Client: The site on my target, primosomal protein I from Enterobacterales, is largely helical and rich in acidic side chains. How does a nanobody grip such a polar surface when water competes for every charge?

Target: MARIRTIKPEFWTDEDMAEVSEPACLLAIGLLNYADDEGYFNANPKLIKAAVFPIREPSVPIPVLIRELSNCGYLSMFSTPDGKHFGVITNFLKHQVVNKPKESKIKGLPIVPYEYGTDTVQVPLGMDQGSGK

Starting nanobody: QVQLVESGGGSVQPGESLRLSCQASGRSVSTYSMAWYRQAPGKQRELVARILRSGRTYYGDSAWGRFTISRDNTRNTVYLQMTSLNVEDTAVYYCNGYAVRQDPTYELEDYWGRGTQVTVSS

Backbone model:
Amino acid sequence: MARIRTIKPEFWTDEDMAEVSEPACLLAIGLLNYADDEGYFNANPKLIKAAVFPIREPSVPIPVLIRELSNCGYLSMFSTPDGKHFGVITNFLKHQVVNKPKESKIKGLPIVPYEYGTDTVQVPLGMDQGSGK
Amino acid sequence: QVQLVESGGGSVQPGESLRLSCQASGRSVSTYSMAWYRQAPGKQRELVARILRSGRTYYGDSAWGRFTISRDNTRNTVYLQMTSLNVEDTAVYYCNGYAVRQDPTYELEDYWGRGTQVTVSS
Repeated sequence: MARIRTIKPEFWTDEDMAEVSEPACLLAIGLLNYADDEGYFNANPKLIKAAVFPIREPSVPIPVLIRELSNCGYLSMFSTPDGKHFGVITNFLKHQVVNKPKESKIKGLPIVPYEYGTDTVQVPLGMDQGSGK
Repeated sequence: QVQLVESGGGSVQPGESLRLSCQASGRSVSTYSMAWYRQAPGKQRELVARILRSGRTYYGDSAWGRFTISRDNTRNTVYLQMTSLNVEDTAVYYCNGYAVRQDPTYELEDYWGRGTQVTVSS
């Protein structure tokens, strides 16, 4: 984590964010430090784990938490033609004051429409979960 | 147990409109984040539109300005109004209902319909 970020009070009163799990909320905060100065980040779960949860093991898999945050509108997810996954924190610049922001190396990449986590990760058997049809 | 059934798909010419419906049973659509996704052959599934429990809406880049998602709680139905259709909109369209609960333990609810085909051909 290379960047100090702020958390505005509106983070705690956002109704859509109130619907995510506590681990997803923690990830949302940690992504602020991980993302570049324009809010873009590499969404490889191993890199996210190393940046946000280097010591603790989250109780829910990171791809599932990313889906929660994308689903509530905190993140927008995309991929590149070579199959790498990225994300951007919605309205990042509205909520952060960044002096002399570094230009994102991710923002200019060619993108392919993709919704992270819709067909790859399932919650472990034995938890009370809904089924997709 | 929630079941989602899409309808309203079909074949149309470029520039025409369609309205997709997603009828839910079991629970109210108001308790889920509801979405439309689409998948064309050989392509990844992509978000078309989402309506959150709060009523806030989001659209994928391909849908913005042309499609509208809406929710009718009394009919327990979510709609996708599609206008100005073009060939690139040809896909199977899926309805999704999503919720996470954390009381007393983490529970993921992620329901998918079987899809409805939309074909736009000139």

Consultant: It has to repay the cost of displacing that water with well-placed polar partners and close packing. The structures and binding effects I describe may be plausible, but all are computed, not measured. Numbering runs sequentially along each chain, not by an antibody scheme, and each round is compared with the current lead, initially your starting design.

Client: Is R50→M likely to make the binder stickier?

Consultant: No, likely far less sticky. R50, in CDR2, forms a salt bridge with target E115, hydrogen-bonds to the S70 backbone and N71, and packs against N71. Methionine is long but cannot replace those polar links, which may be why no reliable pose emerges.

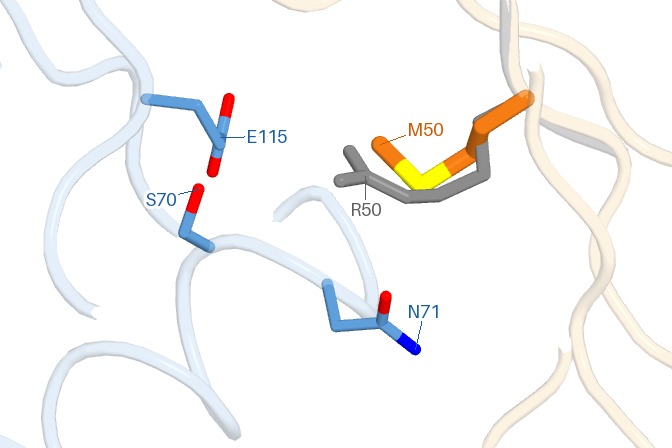
R50→M overlaid on the earlier pose, with the old side chain gray, the new one orange and target S70, N71 and E115 blue. In every panel, a dashed line is a polar contact in that particular model; some don't hold up in repeat predictions, and the text doesn't count them.

Client: If I introduce Q102→P with Y111→G, does binding go down?

Consultant: Yes, it is predicted to drop sharply, leaving the placement uncertain. In CDR3, Q102 touches target S21 and hydrogen-bonds to the E22 backbone, while Y111 rests on target G130 and S131. Proline restricts a loop and glycine loosens it, but I cannot separate their effects.

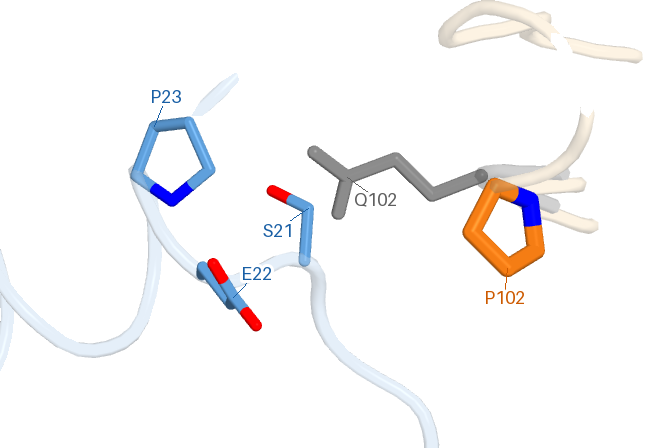
Q102→P beside target S21, E22 and P23.

Client: Will the target be bound less tightly after D110→Q?

Consultant: Yes, much less tightly, by prediction. D110 in CDR3 makes a salt bridge with target R67. Glutamine is longer and neutral, and yields no dependable pose, suggesting that the charge pair helps anchor the loop.

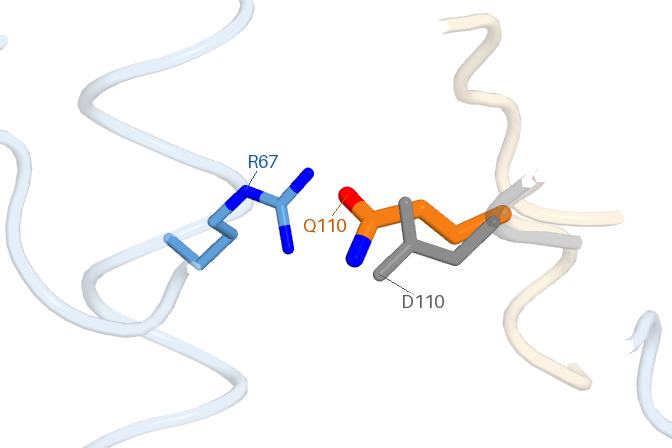
D110→Q overlaid on the earlier pose near target R67.

Client: Is Y58→F favourable or unfavourable for binding?

Consultant: Favourable, as modelled, and it becomes the current lead. Y58 in CDR2 lies against target G73; without the hydroxyl, the ring reaches C72 too. These small residues may suit a nonpolar face. The pose also shifts: binder L52 moves from target D16 to E19, and R53 gains backbone hydrogen bonds with E19, while S33 and S54 lose their bonds to target N71 and D16. The benefit may therefore extend beyond the ring.

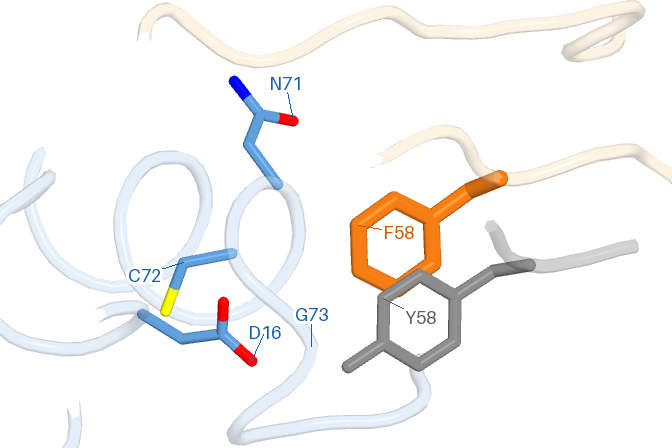
Y58→F with target D16, N71, C72 and G73.

Client: Is S54→H likely to make it stickier?

Consultant: Yes, likely stickier, so it joins the lead. In the Y58→F design, this CDR2 serine offers just a backbone hydrogen bond to target E19. Histidine keeps that, packs against E15, D16 and E19, and hydrogen-bonds to E15 and D16. A larger hydrogen-bond donor seems well suited to this acidic patch. Binder Q102 and Y106 also gain bonds to the target's V20 backbone and E22, respectively.

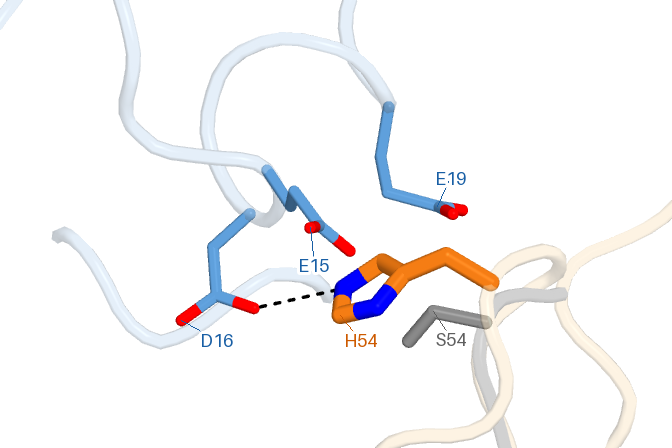
S54→H beside target E15, D16 and E19.

Client: If I introduce L52→Y, does binding go down?

Consultant: Yes, predicted binding falls steeply. L52 in CDR2 nestles against target E19 and C72. With tyrosine there is no trustworthy pose, perhaps because the rigid ring is too bulky for that space.

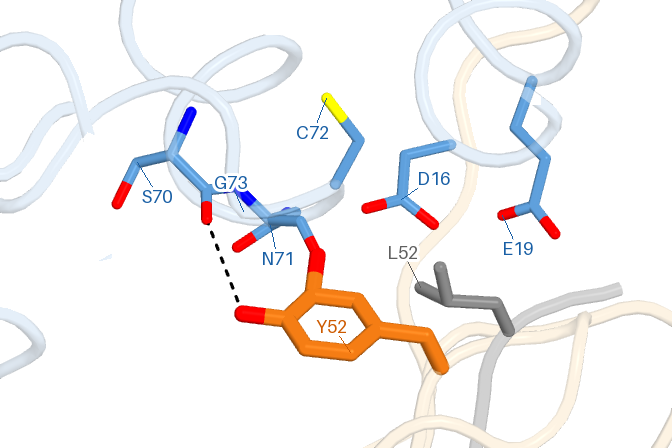
L52→Y among target D16, E19, N71 and C72.

Client: Will the target be bound less tightly after Y98→F with T105→P?

Consultant: No, more tightly in the model, and both CDR3 swaps carry forward. F98 keeps the tyrosine's packing on target R67 and E68 while giving up a hydrogen bond to the V64 backbone. Position 105 makes no lasting contact either way. Elsewhere, binder Q44 gains contact with target Y114, and Q102 loses its bond to V20. Dropping the hydroxyl may make burial cheaper, or proline may steady the loop; neither can take sole credit.

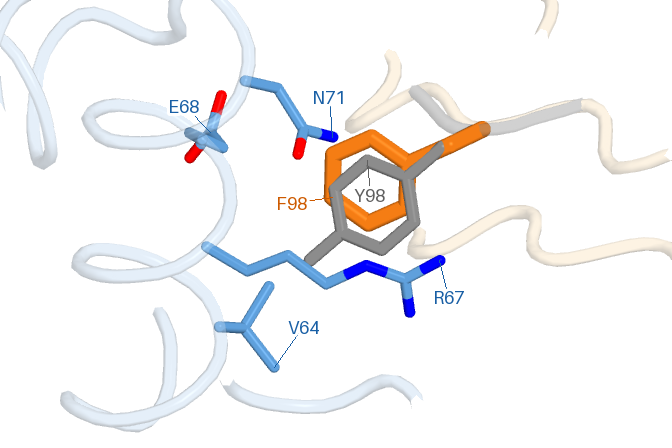
Y98→F with target V64, R67, E68 and N71.

Client: Is R56→N with F98→L favourable or unfavourable?

Consultant: Strongly unfavourable, the prediction says. In CDR2, R56's packing and salt bridge with target D16 give way to a neutral hydrogen bond. L98 leaves target R67 and E68 for N71, and in the shifted pose binder V100 loses target S21. Either the lost charge or the lost ring could be responsible.

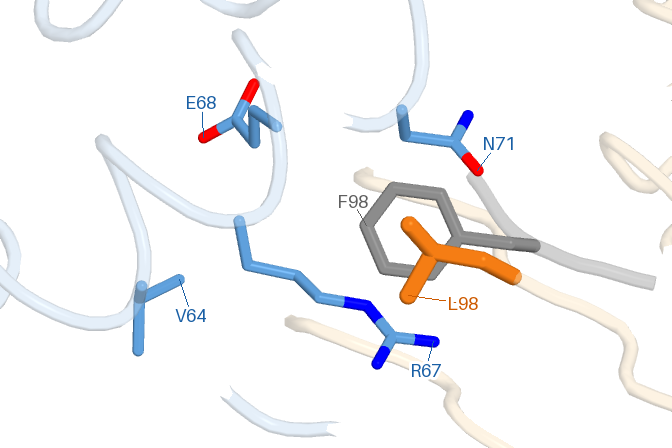
F98→L near target V64, R67, E68 and N71.

Client: Is V100→H likely to make it stickier?

Consultant: No, likely much less sticky. Histidine touches target S21 and E68 just as this CDR3 valine does, but the pose moves. Binder Y106 loses its contact with S21 and its bond to E22, and Q44 leaves Y114. I infer that the larger ring unsettles its neighbours.

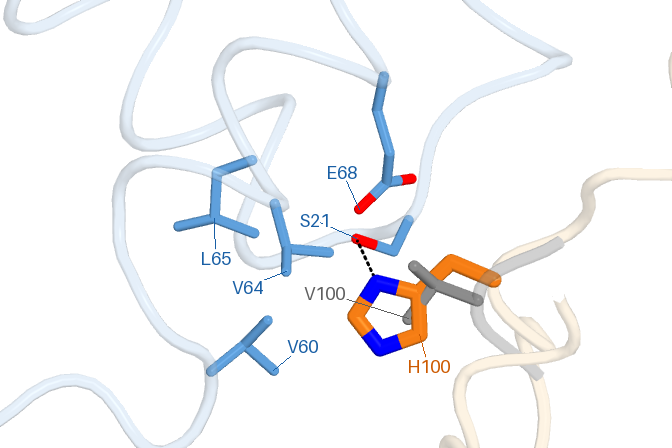
V100→H among target S21, V60, V64 and E68.

Client: If I introduce F98→V, does binding go down?

Consultant: Yes, a large drop is expected. Where phenylalanine lies against target R67 and E68, valine only grazes R67 and N71. The binder shifts, and its Y37, Q44 and L52 lose target T118, Y114 and E19, respectively. Valine is probably too short to cover the carbon stems of those charged side chains.

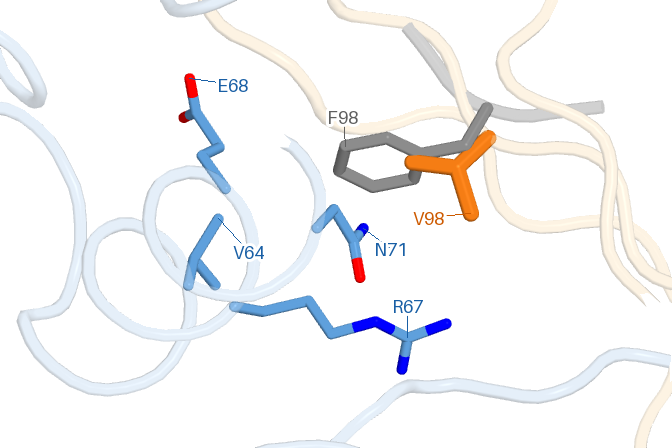
F98→V near target V64, R67, E68 and N71.

Client: Will the target be bound less tightly after L52→E?

Consultant: Yes, far less tightly, as computed. Glutamate gives up leucine's contacts with target E19 and C72 and settles against N71. As the pose adjusts, binder R53 loses a backbone bond to E19 and H54 loses its packing on E15. Repulsion from the acidic patch is plausible, though the tyrosine result suggests that shape matters too.

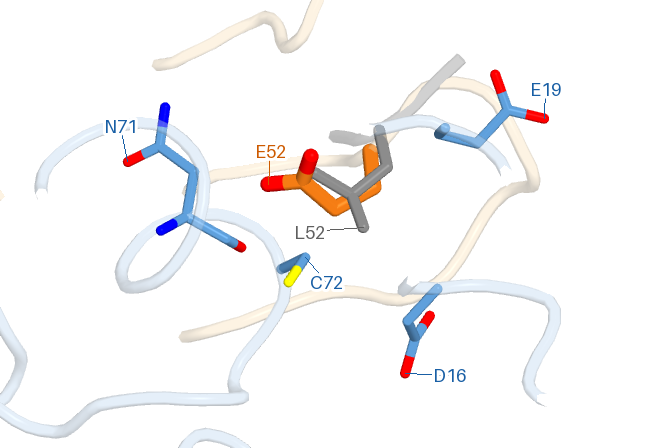
L52→E with target D16, E19, N71 and C72.

Client: Is L52→N with N96→I favourable or unfavourable?

Consultant: Predicted to be very unfavourable. The binder adopts a different pose, with N52 merely brushing target G73 instead of packing on E19 and C72. In CDR3, isoleucine cannot make N96's hydrogen bond to target R67 and finds no stable contact. Both swaps remove an interaction, so the blame stays undivided.

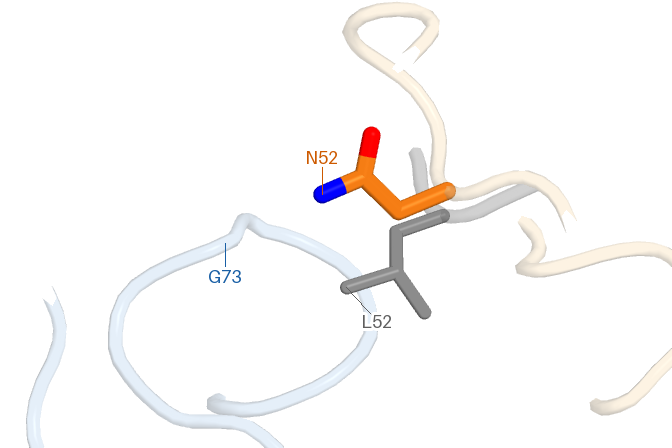
L52→N near target G73, with the old binder overlaid on the new pose.

Client: Is F98→L alone likely to make it stickier?

Consultant: No, likely far less sticky. Leucine keeps target R67 but trades E68 for N71. The pose shifts, restoring binder S33's bond to N71 while costing R53 a bond to the E19 backbone. This swap is thus damaging without R56→N, whose own effect remains unknown. Together with valine, it suggests that position 98 needs a broad, flat ring.

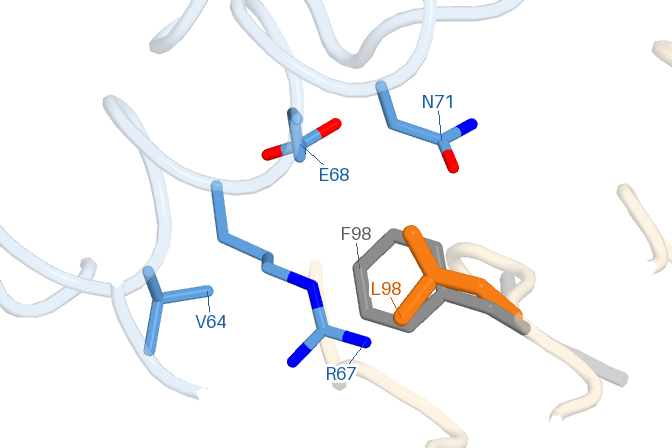
F98→L alone, beside target V64, R67, E68 and N71.

Client: If I introduce P105→N, does binding go down?

Consultant: No, predicted binding holds about steady, and the lead keeps proline. Neither residue has a persistent target contact, although binder Q44 and Y106 lose their links to target Y114 and E22. Proline appears dispensable, which hints, without proving it, that Y98→F drove the earlier gain.

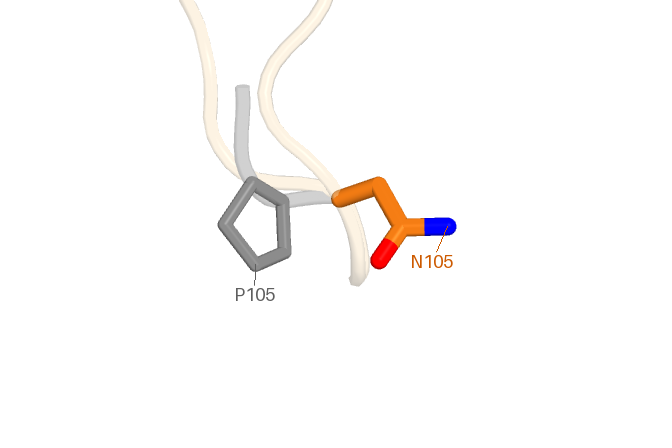
P105→N, with no target residue near enough to draw.

Client: Will the target be bound less tightly after D110→K?

Consultant: Yes, less tightly in the prediction. The salt bridge with target R67 becomes a meeting of positive charges, the pose shifts, and binder Q44 loses Y114. As with glutamine, losing the acid is the likely cause. The contacts do not explain why this penalty is milder, and the two swaps start from different leads.

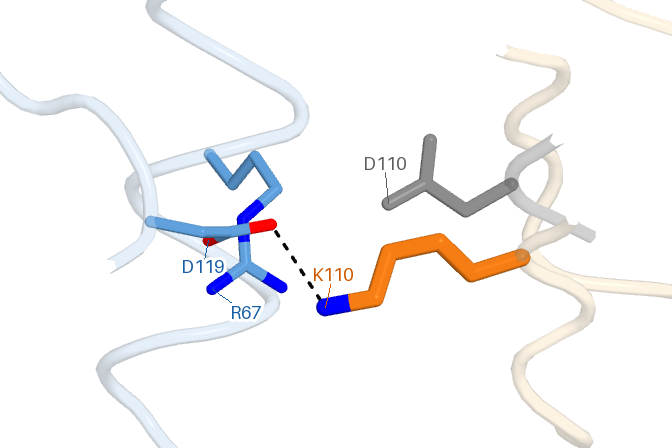
D110→K near target R67 and D119.

Client: Which design comes out best overall?

Consultant: The one carrying S54→H, Y58→F, Y98→F and T105→P. It is predicted to bind far better than the start, with a confidently modelled interface.

Final nanobody: QVQLVESGGGSVQPGESLRLSCQASGRSVSTYSMAWYRQAPGKQRELVARILRHGRTFYGDSAWGRFTISRDNTRNTVYLQMTSLNVEDTAVYYCNGFAVRQDPPYELEDYWGRGTQVTVSS

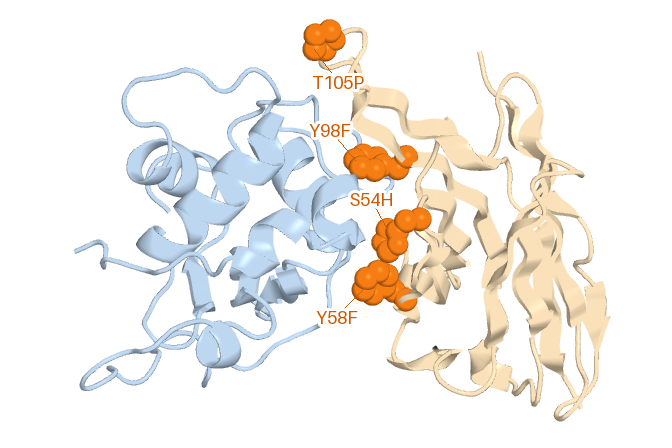
The whole final complex, with the target pale blue, the binder pale orange and side chains that differ from the start as orange spheres.

Client: So what does this target want from a binder?

Consultant: In CDR2, the predictions favour hydrogen-bond donors and positive charge facing the target's E15, D16 and E19: histidine at 54, flanked by R53 and R56, though neither arginine is tested alone. They also favour R50 against target N71, a compact nonpolar leucine at 52 against E19 and C72, and phenylalanine at 58 over C72 and G73.

In CDR3, they favour an aromatic ring at 98 across target R67 and E68, a small valine at 100, and aspartate at 110 to pair with R67. Binder N96, Y106 and L108, along with framework Y37, Q44, L47 and W112, add contacts whose separate value is unknown, while 105 looks tolerant.

The predictions argue against removing the polar head at 50, placing bulk or an acid at 52, shrinking the ring at 98, putting histidine at 100, or neutralising or reversing the charge at 110.